The starting design is an antibody Fv modelled against a DUF6894 domain-containing protein from Bradyrhizobium. Its heavy chain lies mainly across the target's strands and the loops beside them, while CDR-L1 rests against a helix. The structures and binding outcomes described here are all computational predictions, and none is measured.

Target sequence: MVRYFFDIRDDTGLYADEEGLEFQTQREAEIEATQTLSGLARDLAAHEDRTDVAIEVRTDAGRVFQAALIFEPPTTKE

Starting design: VH: QVQLVQSGAEVKKPGASVKVSCKASGYTFTVRDLHWVRQAPGQGLEWMGRIDPENGDTKYAPRLQDRVTMTRDTSTSTVYMELSSLRSEDTAVYYCARLSRPVLPSKTAMDYWGQGTTVTVSS VL: DVVMTQSPLSLPVTLGQPASISCKSSQSFDREYRLSAFNWFQQRPGQSPRRLIYKGSTRDSGVPDRFSGSGSGTDFTLKISRVEAEDVGVYYCMQQLKAPLTFGQGTRLEIK

Structure prediction before any mutation:
């Protein structure tokens, strides 16, 4: 069992998860991050916000991975 | 226990720069952003910016972005705020803060503020 | 920028009487993500700011239950049910939804 912390990052800052959740595998933590991000995306969509938001996942040993919602404007080719 | 301890008061002349430090203790320095907020005498609070101490990434208030620089030293758990081209209206108390935002249900987190650093800009 | 507009800006109150402070925002704080960005702060004379309320209505640790927050969307209210001498200070609403972070102008509470 490893304790994973699911921090929220946006333009205003990084907001730490002080409690964390325990999982046996990193894959389980990846699923949790994806589900959390889906909930945030639904909240953002309700207001049509084009806000980049990430779940930055760490353990006591440091940052492990992140999952992010990114709004990227179209590129104009010249 | 979490503490944010700031450097002492500064008196500066217009056109100079000031660099204020904020030393963090009682938590893992690199996993929390630190913010700078200032307050002119008798006035309200103005956010200046924030820094990610792990990688040094910053976001500055647009009104200050061409004069403010925030840096960190992970070996001393210290962030710095430097304001250049000082004017009399930059006279203020400068705070560093660890702001929280419990986005997810059932999560809790505390805010912590430094004691403030008085910067006086006088001719 | 998200504009936070407080009223009143000056609030003289008799000890033991209720007080109410309004904050109106140029952006809505609907739903969990956006609501989590709305805060109330207290600044006592000569002290650093202290968070009182987060998520519009949740009291921070150690905040007396005479303080309450209410509201949603663009309109929020901070109430003190019975004002005590230690409540003297300036009260700010603050948003963390969009950078730059912004505060209301402040409401100076005094005992009359």
């Amino acid at each position: 069992m490893v304790r994973y912390f699911f921090d929220i990052r946006d333009d205003t800052g990084l907001y730490a998860d002080e409690e964390g959740l325990e999982f046996q595998t990193q894959r389980e933590a990846e699923i949790e991050a994806t589900q959390t991000l889906s909930g945030l995306a639904r909240d953002l969509a309700a207001h049509e916000d084009r806000t980049d938001v990430a779940i930055e996942v760490r353990t006591d040993a440091g940052r492990v991975f992140q999952a992010a919602l990114i709004f990227e404007p179209p590129t104009t080719k010249e | 226990q979490v503490q944010l301890v700031q450097s002492g008061a500064e008196v500066k002349k217009p056109g100079a720069s000031v660099k204020v430090s904020c030393k963090a203790s009682g938590y893992t320095f690199t996993v929390r952003d630190l913010h700078w907020v200032r307050q002119a005498p008798g006035q309200g609070l103005e956010w200046m910016g924030r820094i990610d101490p792990e990688n040094g990434d910053t976001k500055y208030a647009p009104r200050l972005q061409d004069r403010v620089t925030m840096t960190r030293d992970t070996s001393t758990s210290t962030v710095y705020m430097e304001l250049s081209s000082l004017r009399s209206e930059d006279t203020a108390v400068y705070y560093c803060a660890r702001l929280s935002r419990p986005v997810l249900p059932s999560k809790t987190a505390m805010d912590y503020w430094g004691q403030g650093t008085t910067v006086t800009v006088s001719s | 920028d998200v504009v936070m507009t407080q009223s009143p800006l000056s609030l003289p109150v008799t000890l033991g009487q209720p007080a109410s402070i309004s904050c109106k925002s140029s952006q809505s704080f609907d739903r969990e993500y956006r609501l989590s960005a709305f805060n109330w702060f207290q600044q006592r004379p000569g002290q650093s700011p202290r968070r009182l309320i987060y998520k519009g209505s949740t009291r921070d640790s150690g905040v007396p239950d005479r303080f309450s927050g209410s509201g949603s969307g663009t309109d929020f209210t901070l109430k003190i049910s019975r004002v005590e001498a230690e409540d003297v200070g300036v009260y700010y609403c603050m948003q963390q939804l969009k950078a730059p972070l912004t505060f209301g102008q402040g409401t100076r509470l005094e005992i009359k």

Binder residues carry H: or L: for the heavy or light chain, and unprefixed residues belong to the target. Numbering is sequential along each chain, not by an antibody scheme. Each step makes one substitution in the template, the best design so far, which is replaced only when a variant outranks it.

Step 1 concerns L:Arg34 to Tyr, which is predicted to hurt binding severely. The CDR-L1 arginine lies against His47 and forms a salt bridge with Asp49. The variant cannot be placed reliably on the target, so its contacts offer no explanation, and the template is unchanged.

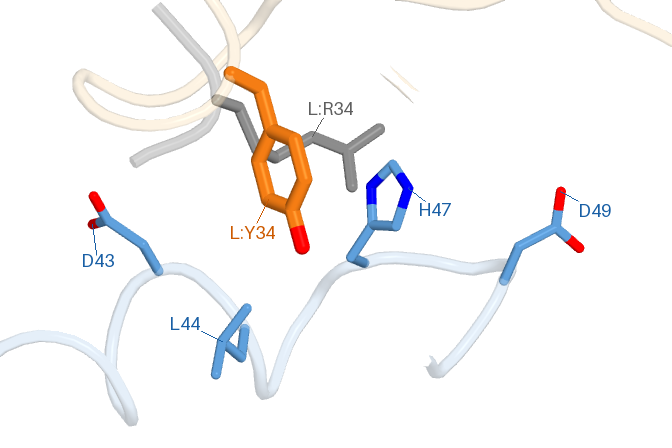
L:Arg34 to Tyr, with the old side chain gray, the new one orange, and target residues Asp43, Leu44, His47 and Asp49 blue. Only one of the repeated predictions is pictured each time, with dashes for its possible hydrogen bonds; some don't hold up in repeat predictions, and the text doesn't count them.

What H:Asp52 to Trp does in step 2 is weaken predicted binding. This CDR-H2 aspartate pairs with Arg9 on a target strand. The variant's position is uncertain, but a bulky neutral ring cannot make that salt bridge, a plausible reason for the decline.

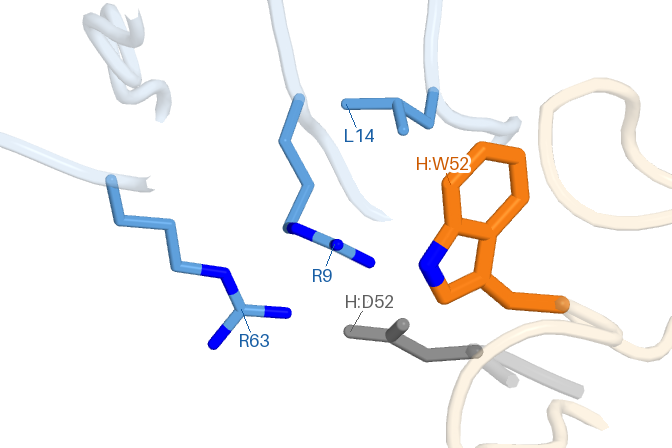
H:Asp52 to Trp, with Arg9, Leu14 and Arg63.

In step 3, the effect of H:Asp52 to Tyr on computed binding is detrimental. Again no dependable arrangement emerges. Tyrosine has a hydroxyl but no charge, and the two aromatic variants together suggest that a compact acid suits the site beside Arg9. H:Asp52 stays.

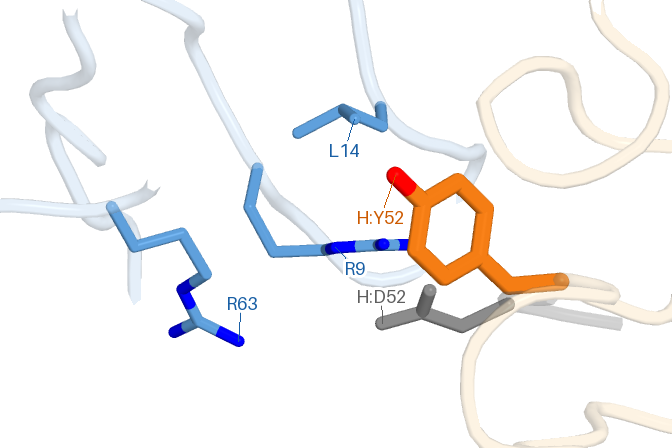
H:Asp52 to Tyr, with Arg9, Leu14 and Arg63.

Following L:Ser28 to Gln in step 4, predicted affinity decreases relative to the template. The CDR-L1 serine only grazes His47, and the longer amide yields no well-defined complex. So marginal a contact does not explain the loss. Serine is retained.

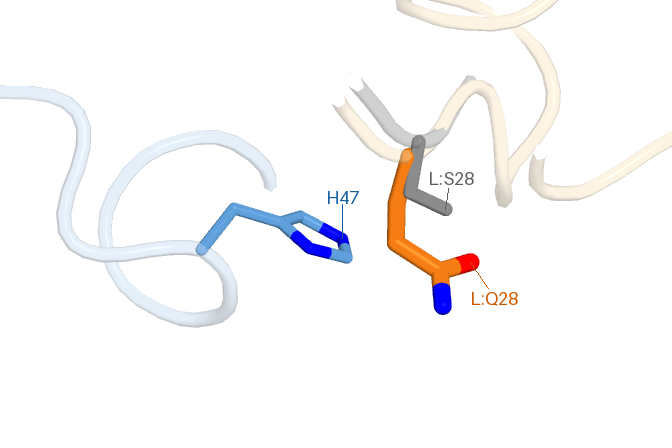
L:Ser28 to Gln, with His47.

The step 5 variant, H:Arg32 to His, is classed as enhancing predicted affinity. In CDR-H1, the arginine contacts Ala16 and forms a salt bridge with Glu18, but also brings its positive charge close to Arg58. The shorter, largely neutral histidine rests against Ala16 and Glu18. Relief of repulsion or crowding may outweigh the loss of both that salt bridge and the one between H:Asp33 and Arg9. This variant becomes the template.

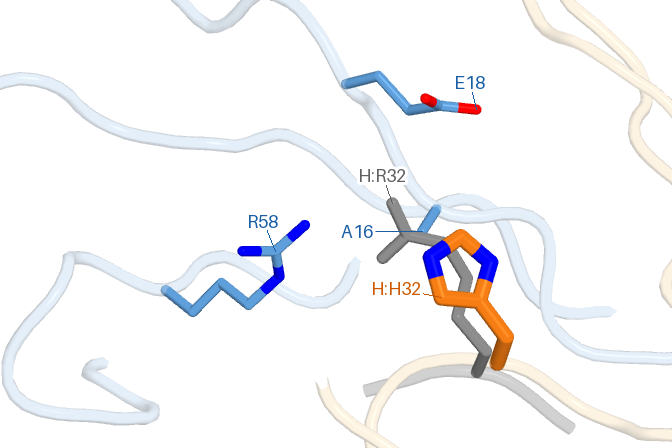
H:Arg32 to His, with Ala16, Glu18 and Arg58.

Step 6 concerns H:Arg50 to Asn, which leaves predicted binding about the same. The CDR-H2 arginine hydrogen-bonds to the Asp11 backbone and contacts Gly13, while sitting near the like-charged Arg9. Asparagine bonds to the Thr12 backbone instead, and H:Lys59 comes against Asp11. One polar attachment to this target loop appears to replace another. The template keeps arginine.

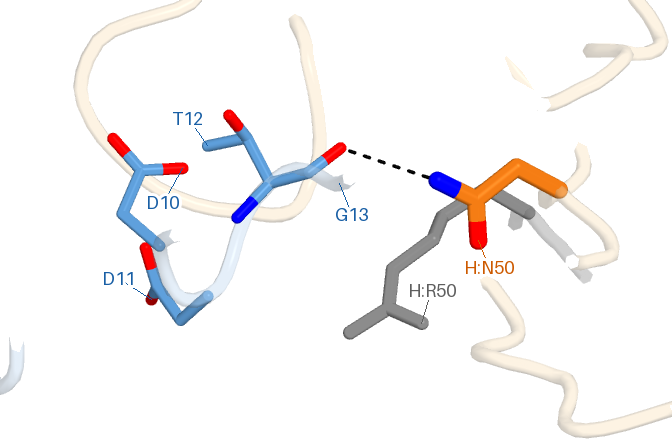
H:Arg50 to Asn, with Asp10, Asp11, Thr12 and Gly13.

What L:Arg34 to Tyr does in step 7, now alongside H:His32, is strengthen predicted binding. The salt bridge to Asp49 gives way to a hydrogen bond, and packing extends from His47 to include Asp43, Leu44 and Asp49, although L:Asp30 loses its packing against His47. Broader coverage of the helix by the ring probably accounts for the gain, and the variant becomes the template. The same substitution fares badly in step 1, so its effect depends on the residue at H:32, for reasons the contacts do not reveal.

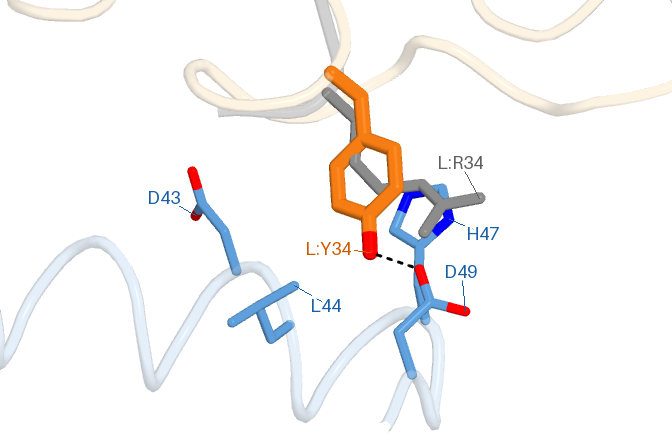
L:Arg34 to Tyr, with Asp43, Leu44, His47 and Asp49.

In step 8, the effect of H:Leu99 to Arg on modelled binding is strongly detrimental. The CDR-H3 leucine makes only light contact with Tyr15, and the variant has no reliable placement. A long cation may be hard to accommodate between H:Arg98 and H:Arg101, though this is conjecture. Leucine stays.

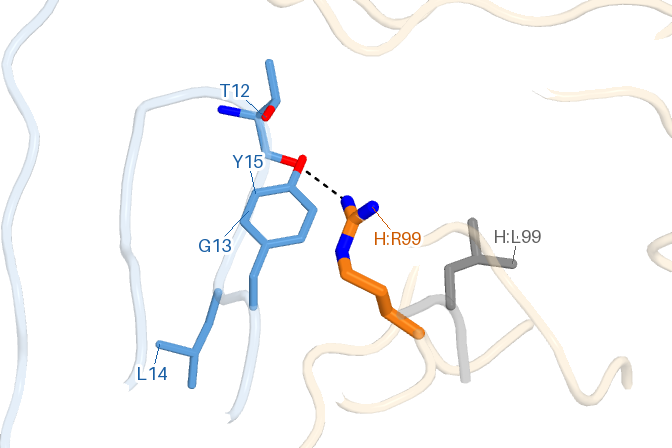
H:Leu99 to Arg, with Thr12, Gly13, Leu14 and Tyr15.

Following H:Thr108 to Glu in step 9, computed affinity falls below that of the template. The CDR-H3 threonine hydrogen-bonds to Glu19 through its backbone and side chain. Glutamate loses these bonds and merely brushes Glu18, while H:His32 no longer lies against Glu18. An added acid is probably unwelcome on this acidic loop, and threonine is kept.

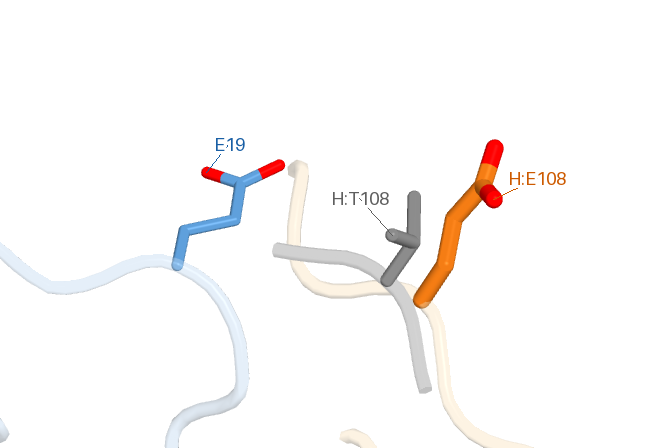
H:Thr108 to Glu, with Glu19.

The step 10 variant, H:His32 to Ser, is predicted to be affinity-enhancing. Serine trades the ring's contacts with Ala16 and Glu18 for a hydrogen bond to the Leu14 backbone. H:Asp33 gains a backbone-to-backbone bond with Leu14, H:Val31 meets Ala16, and H:Tyr112 bonds to Glu18. H:Arg50 is no longer close to Arg9, although the H:Thr108 side chain releases Glu19. The small residue seems to let CDR-H1 settle along the target strand. This variant is the new template.

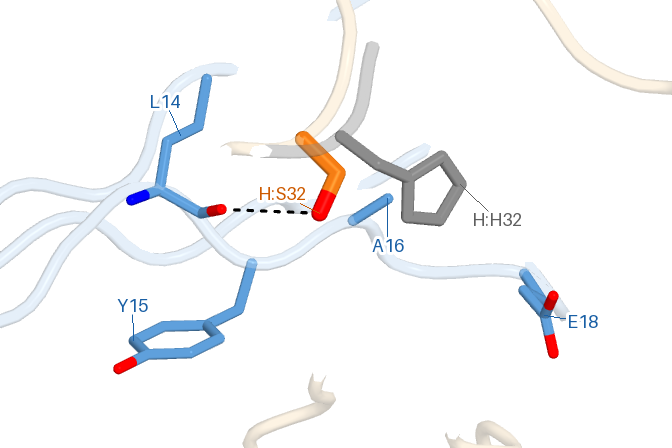
H:His32 to Ser, with Leu14, Tyr15, Ala16 and Glu18.

Step 11 concerns H:Arg101 to Ile, which is expected to hurt binding greatly. Isoleucine preserves this CDR-H3 position's contact with Tyr15 but not its salt bridge with Asp10. Hydrogen bonds from H:Met110 to Glu18 and from L:Tyr34 to Asp49 also disappear, and new contacts, including a salt bridge from L:Lys98 to Asp49, do not compensate. The charge pair with Asp10 likely anchors the loop, and arginine remains.

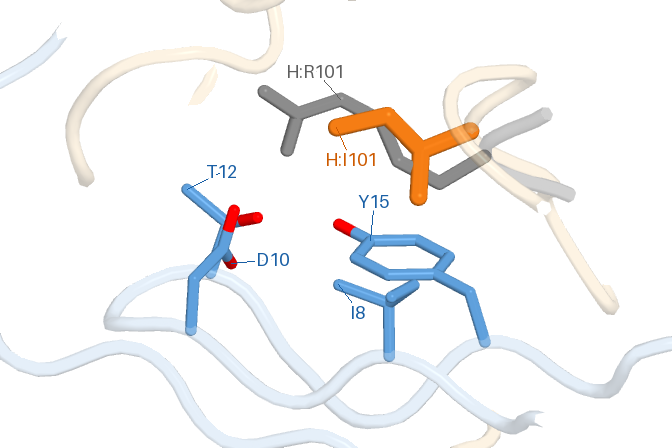
H:Arg101 to Ile, with Ile8, Asp10, Thr12 and Tyr15.

What L:Gln96 to Leu does in step 12 is weaken modelled binding. The CDR-L3 glutamine hydrogen-bonds to Thr12 through its backbone, whereas leucine only skims Thr12 and Tyr15. L:Tyr34 also loses its hold on Asp49. Because the lost bond to Thr12 comes from the main chain, the glutamine side chain may act indirectly by supporting the loop's shape. It is retained.

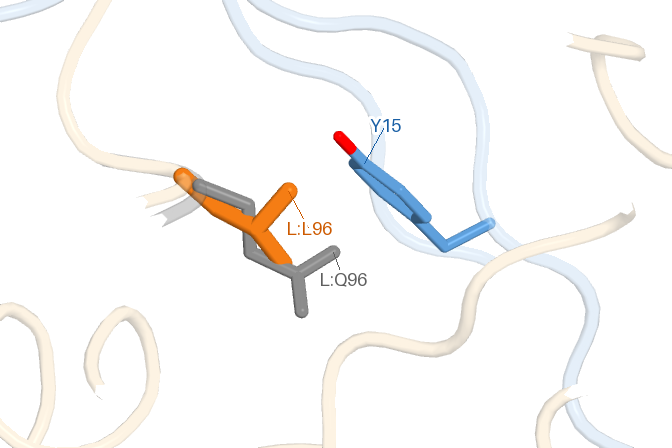
L:Gln96 to Leu, with Tyr15.

In step 13, the predicted effect of H:Arg50 to Ile on binding is unfavorable. Arginine here bonds to the Asp11 backbone and lies against Thr12 and Gly13, residues that isoleucine scarcely reaches. H:Lys59 takes up a bond to the Asp11 backbone, but H:Met110 loses its bond to Glu18. Since asparagine is tolerated in an earlier template, hydrogen bonding from this position probably matters more than charge. Arginine stays.

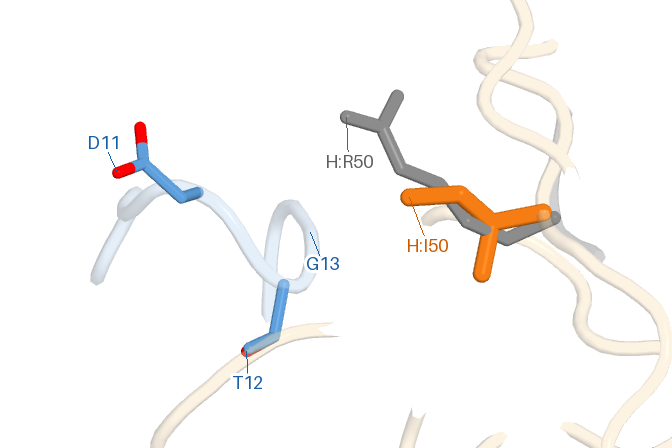
H:Arg50 to Ile, with Asp11, Thr12 and Gly13.

Following H:Ser32 to Met in step 14, predicted affinity drops sharply against the template. Methionine contacts Ala16 but gives up the bond to the Leu14 backbone. The main-chain bonds from H:Asp33 to Leu14 and from H:Thr108 to Glu19 are lost, H:Val31 leaves Ala16, and H:Arg50 again approaches Arg9. Much of step 10 is thus undone, consistent with a preference for a small polar residue. Serine is kept.

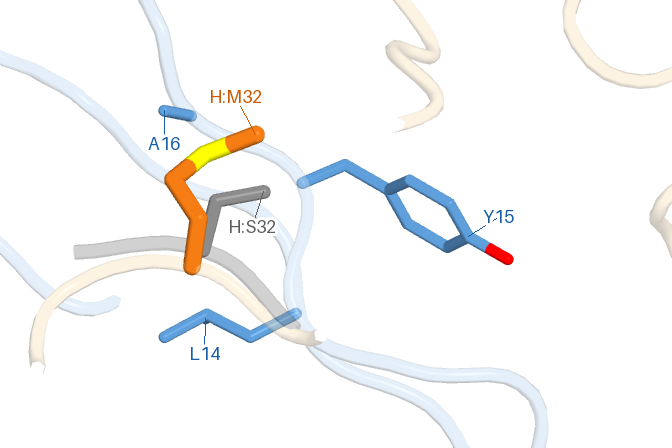
H:Ser32 to Met, with Leu14, Tyr15 and Ala16.

The step 15 variant, H:Ser106 to Asn, is classed as roughly preserving computed affinity. Either side chain only just reaches Glu19 from CDR-H3, suggesting a peripheral position. Nearby, H:Leu104 gains contact with Phe6, and H:Lys107 with Glu19 and the Gly20 backbone, without evident benefit. The template is unchanged.

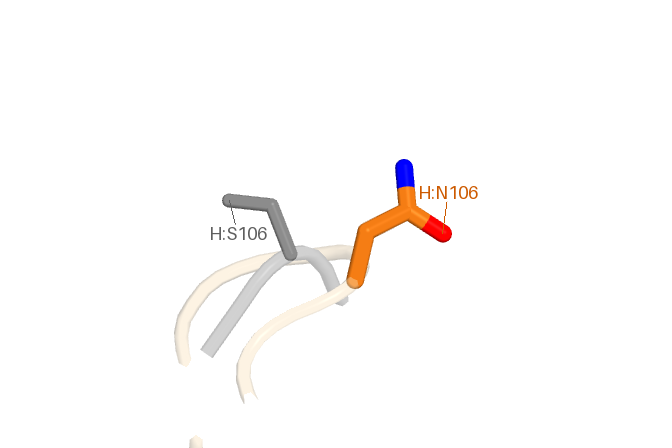
H:Ser106 to Asn, with no target residue near enough to be drawn.

Step 16 concerns H:Asp33 to Ile, which hurts predicted binding severely. Isoleucine still lies against Gly13 and Leu14, but the aspartate's side-chain and main-chain hydrogen bonds to the Leu14 backbone are gone. The neighboring bond from H:Ser32 goes too, as does the contact of H:Val31 with Ala16. A branched nonpolar residue apparently disrupts the pairing of CDR-H1 with the strand, and aspartate remains.

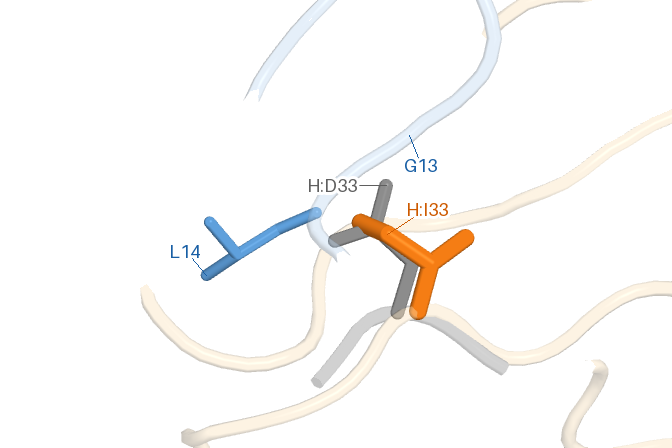
H:Asp33 to Ile, with Gly13 and Leu14.

What H:Val31 to Glu does in step 17 is leave predicted binding essentially as it is. The CDR-H1 valine contacts Ala16 and Arg58. Glutamate keeps the Arg58 contact and adds a salt bridge to it, but leaves Ala16, and the gain and loss may cancel. Valine is retained.

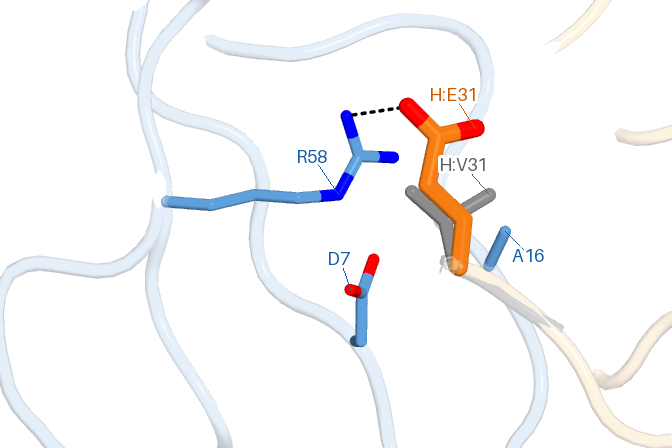
H:Val31 to Glu, with Asp7, Ala16 and Arg58.

The best design overall is the step 10 variant, which differs from the start by H:Arg32 to Ser and L:Arg34 to Tyr. It ranks far above the start in predicted binding, and its interface is modelled with confidence.

Final design: VH: QVQLVQSGAEVKKPGASVKVSCKASGYTFTVSDLHWVRQAPGQGLEWMGRIDPENGDTKYAPRLQDRVTMTRDTSTSTVYMELSSLRSEDTAVYYCARLSRPVLPSKTAMDYWGQGTTVTVSS VL: DVVMTQSPLSLPVTLGQPASISCKSSQSFDREYYLSAFNWFQQRPGQSPRRLIYKGSTRDSGVPDRFSGSGSGTDFTLKISRVEAEDVGVYYCMQQLKAPLTFGQGTRLEIK

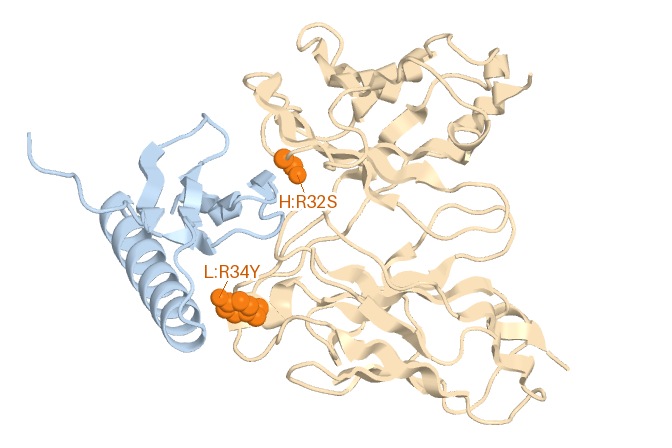
The whole final complex, with the target pale blue, the binder pale orange, and side chains that differ from the start as orange spheres.

Against this target, the predictions favor a CDR-H1 that hydrogen-bonds to the Leu14 backbone, using a small polar serine at H:32 and aspartate at H:33. They also favor complementary charges, with H:Arg101 facing Asp10 and H:Asp52 facing Arg9. The loop at Asp11 and Thr12 is best met by a hydrogen-bonding side chain at H:50 and glutamine at L:96. At the helix, tyrosine at L:34 covers Asp43, Leu44 and His47 and reaches on to Asp49, but it is favored only once arginine has left H:32.

The predictions tolerate glutamate at H:31 and asparagine at H:106. They disfavor long side chains at H:32, aromatics at H:52, arginine at H:99, glutamine at L:28, and an acid at H:108 beside Glu18 and Glu19. They also consistently disfavor aliphatic replacements at H:33, H:50, H:101 and L:96, where nonpolar contact does not appear to make up for a lost hydrogen bond or salt bridge.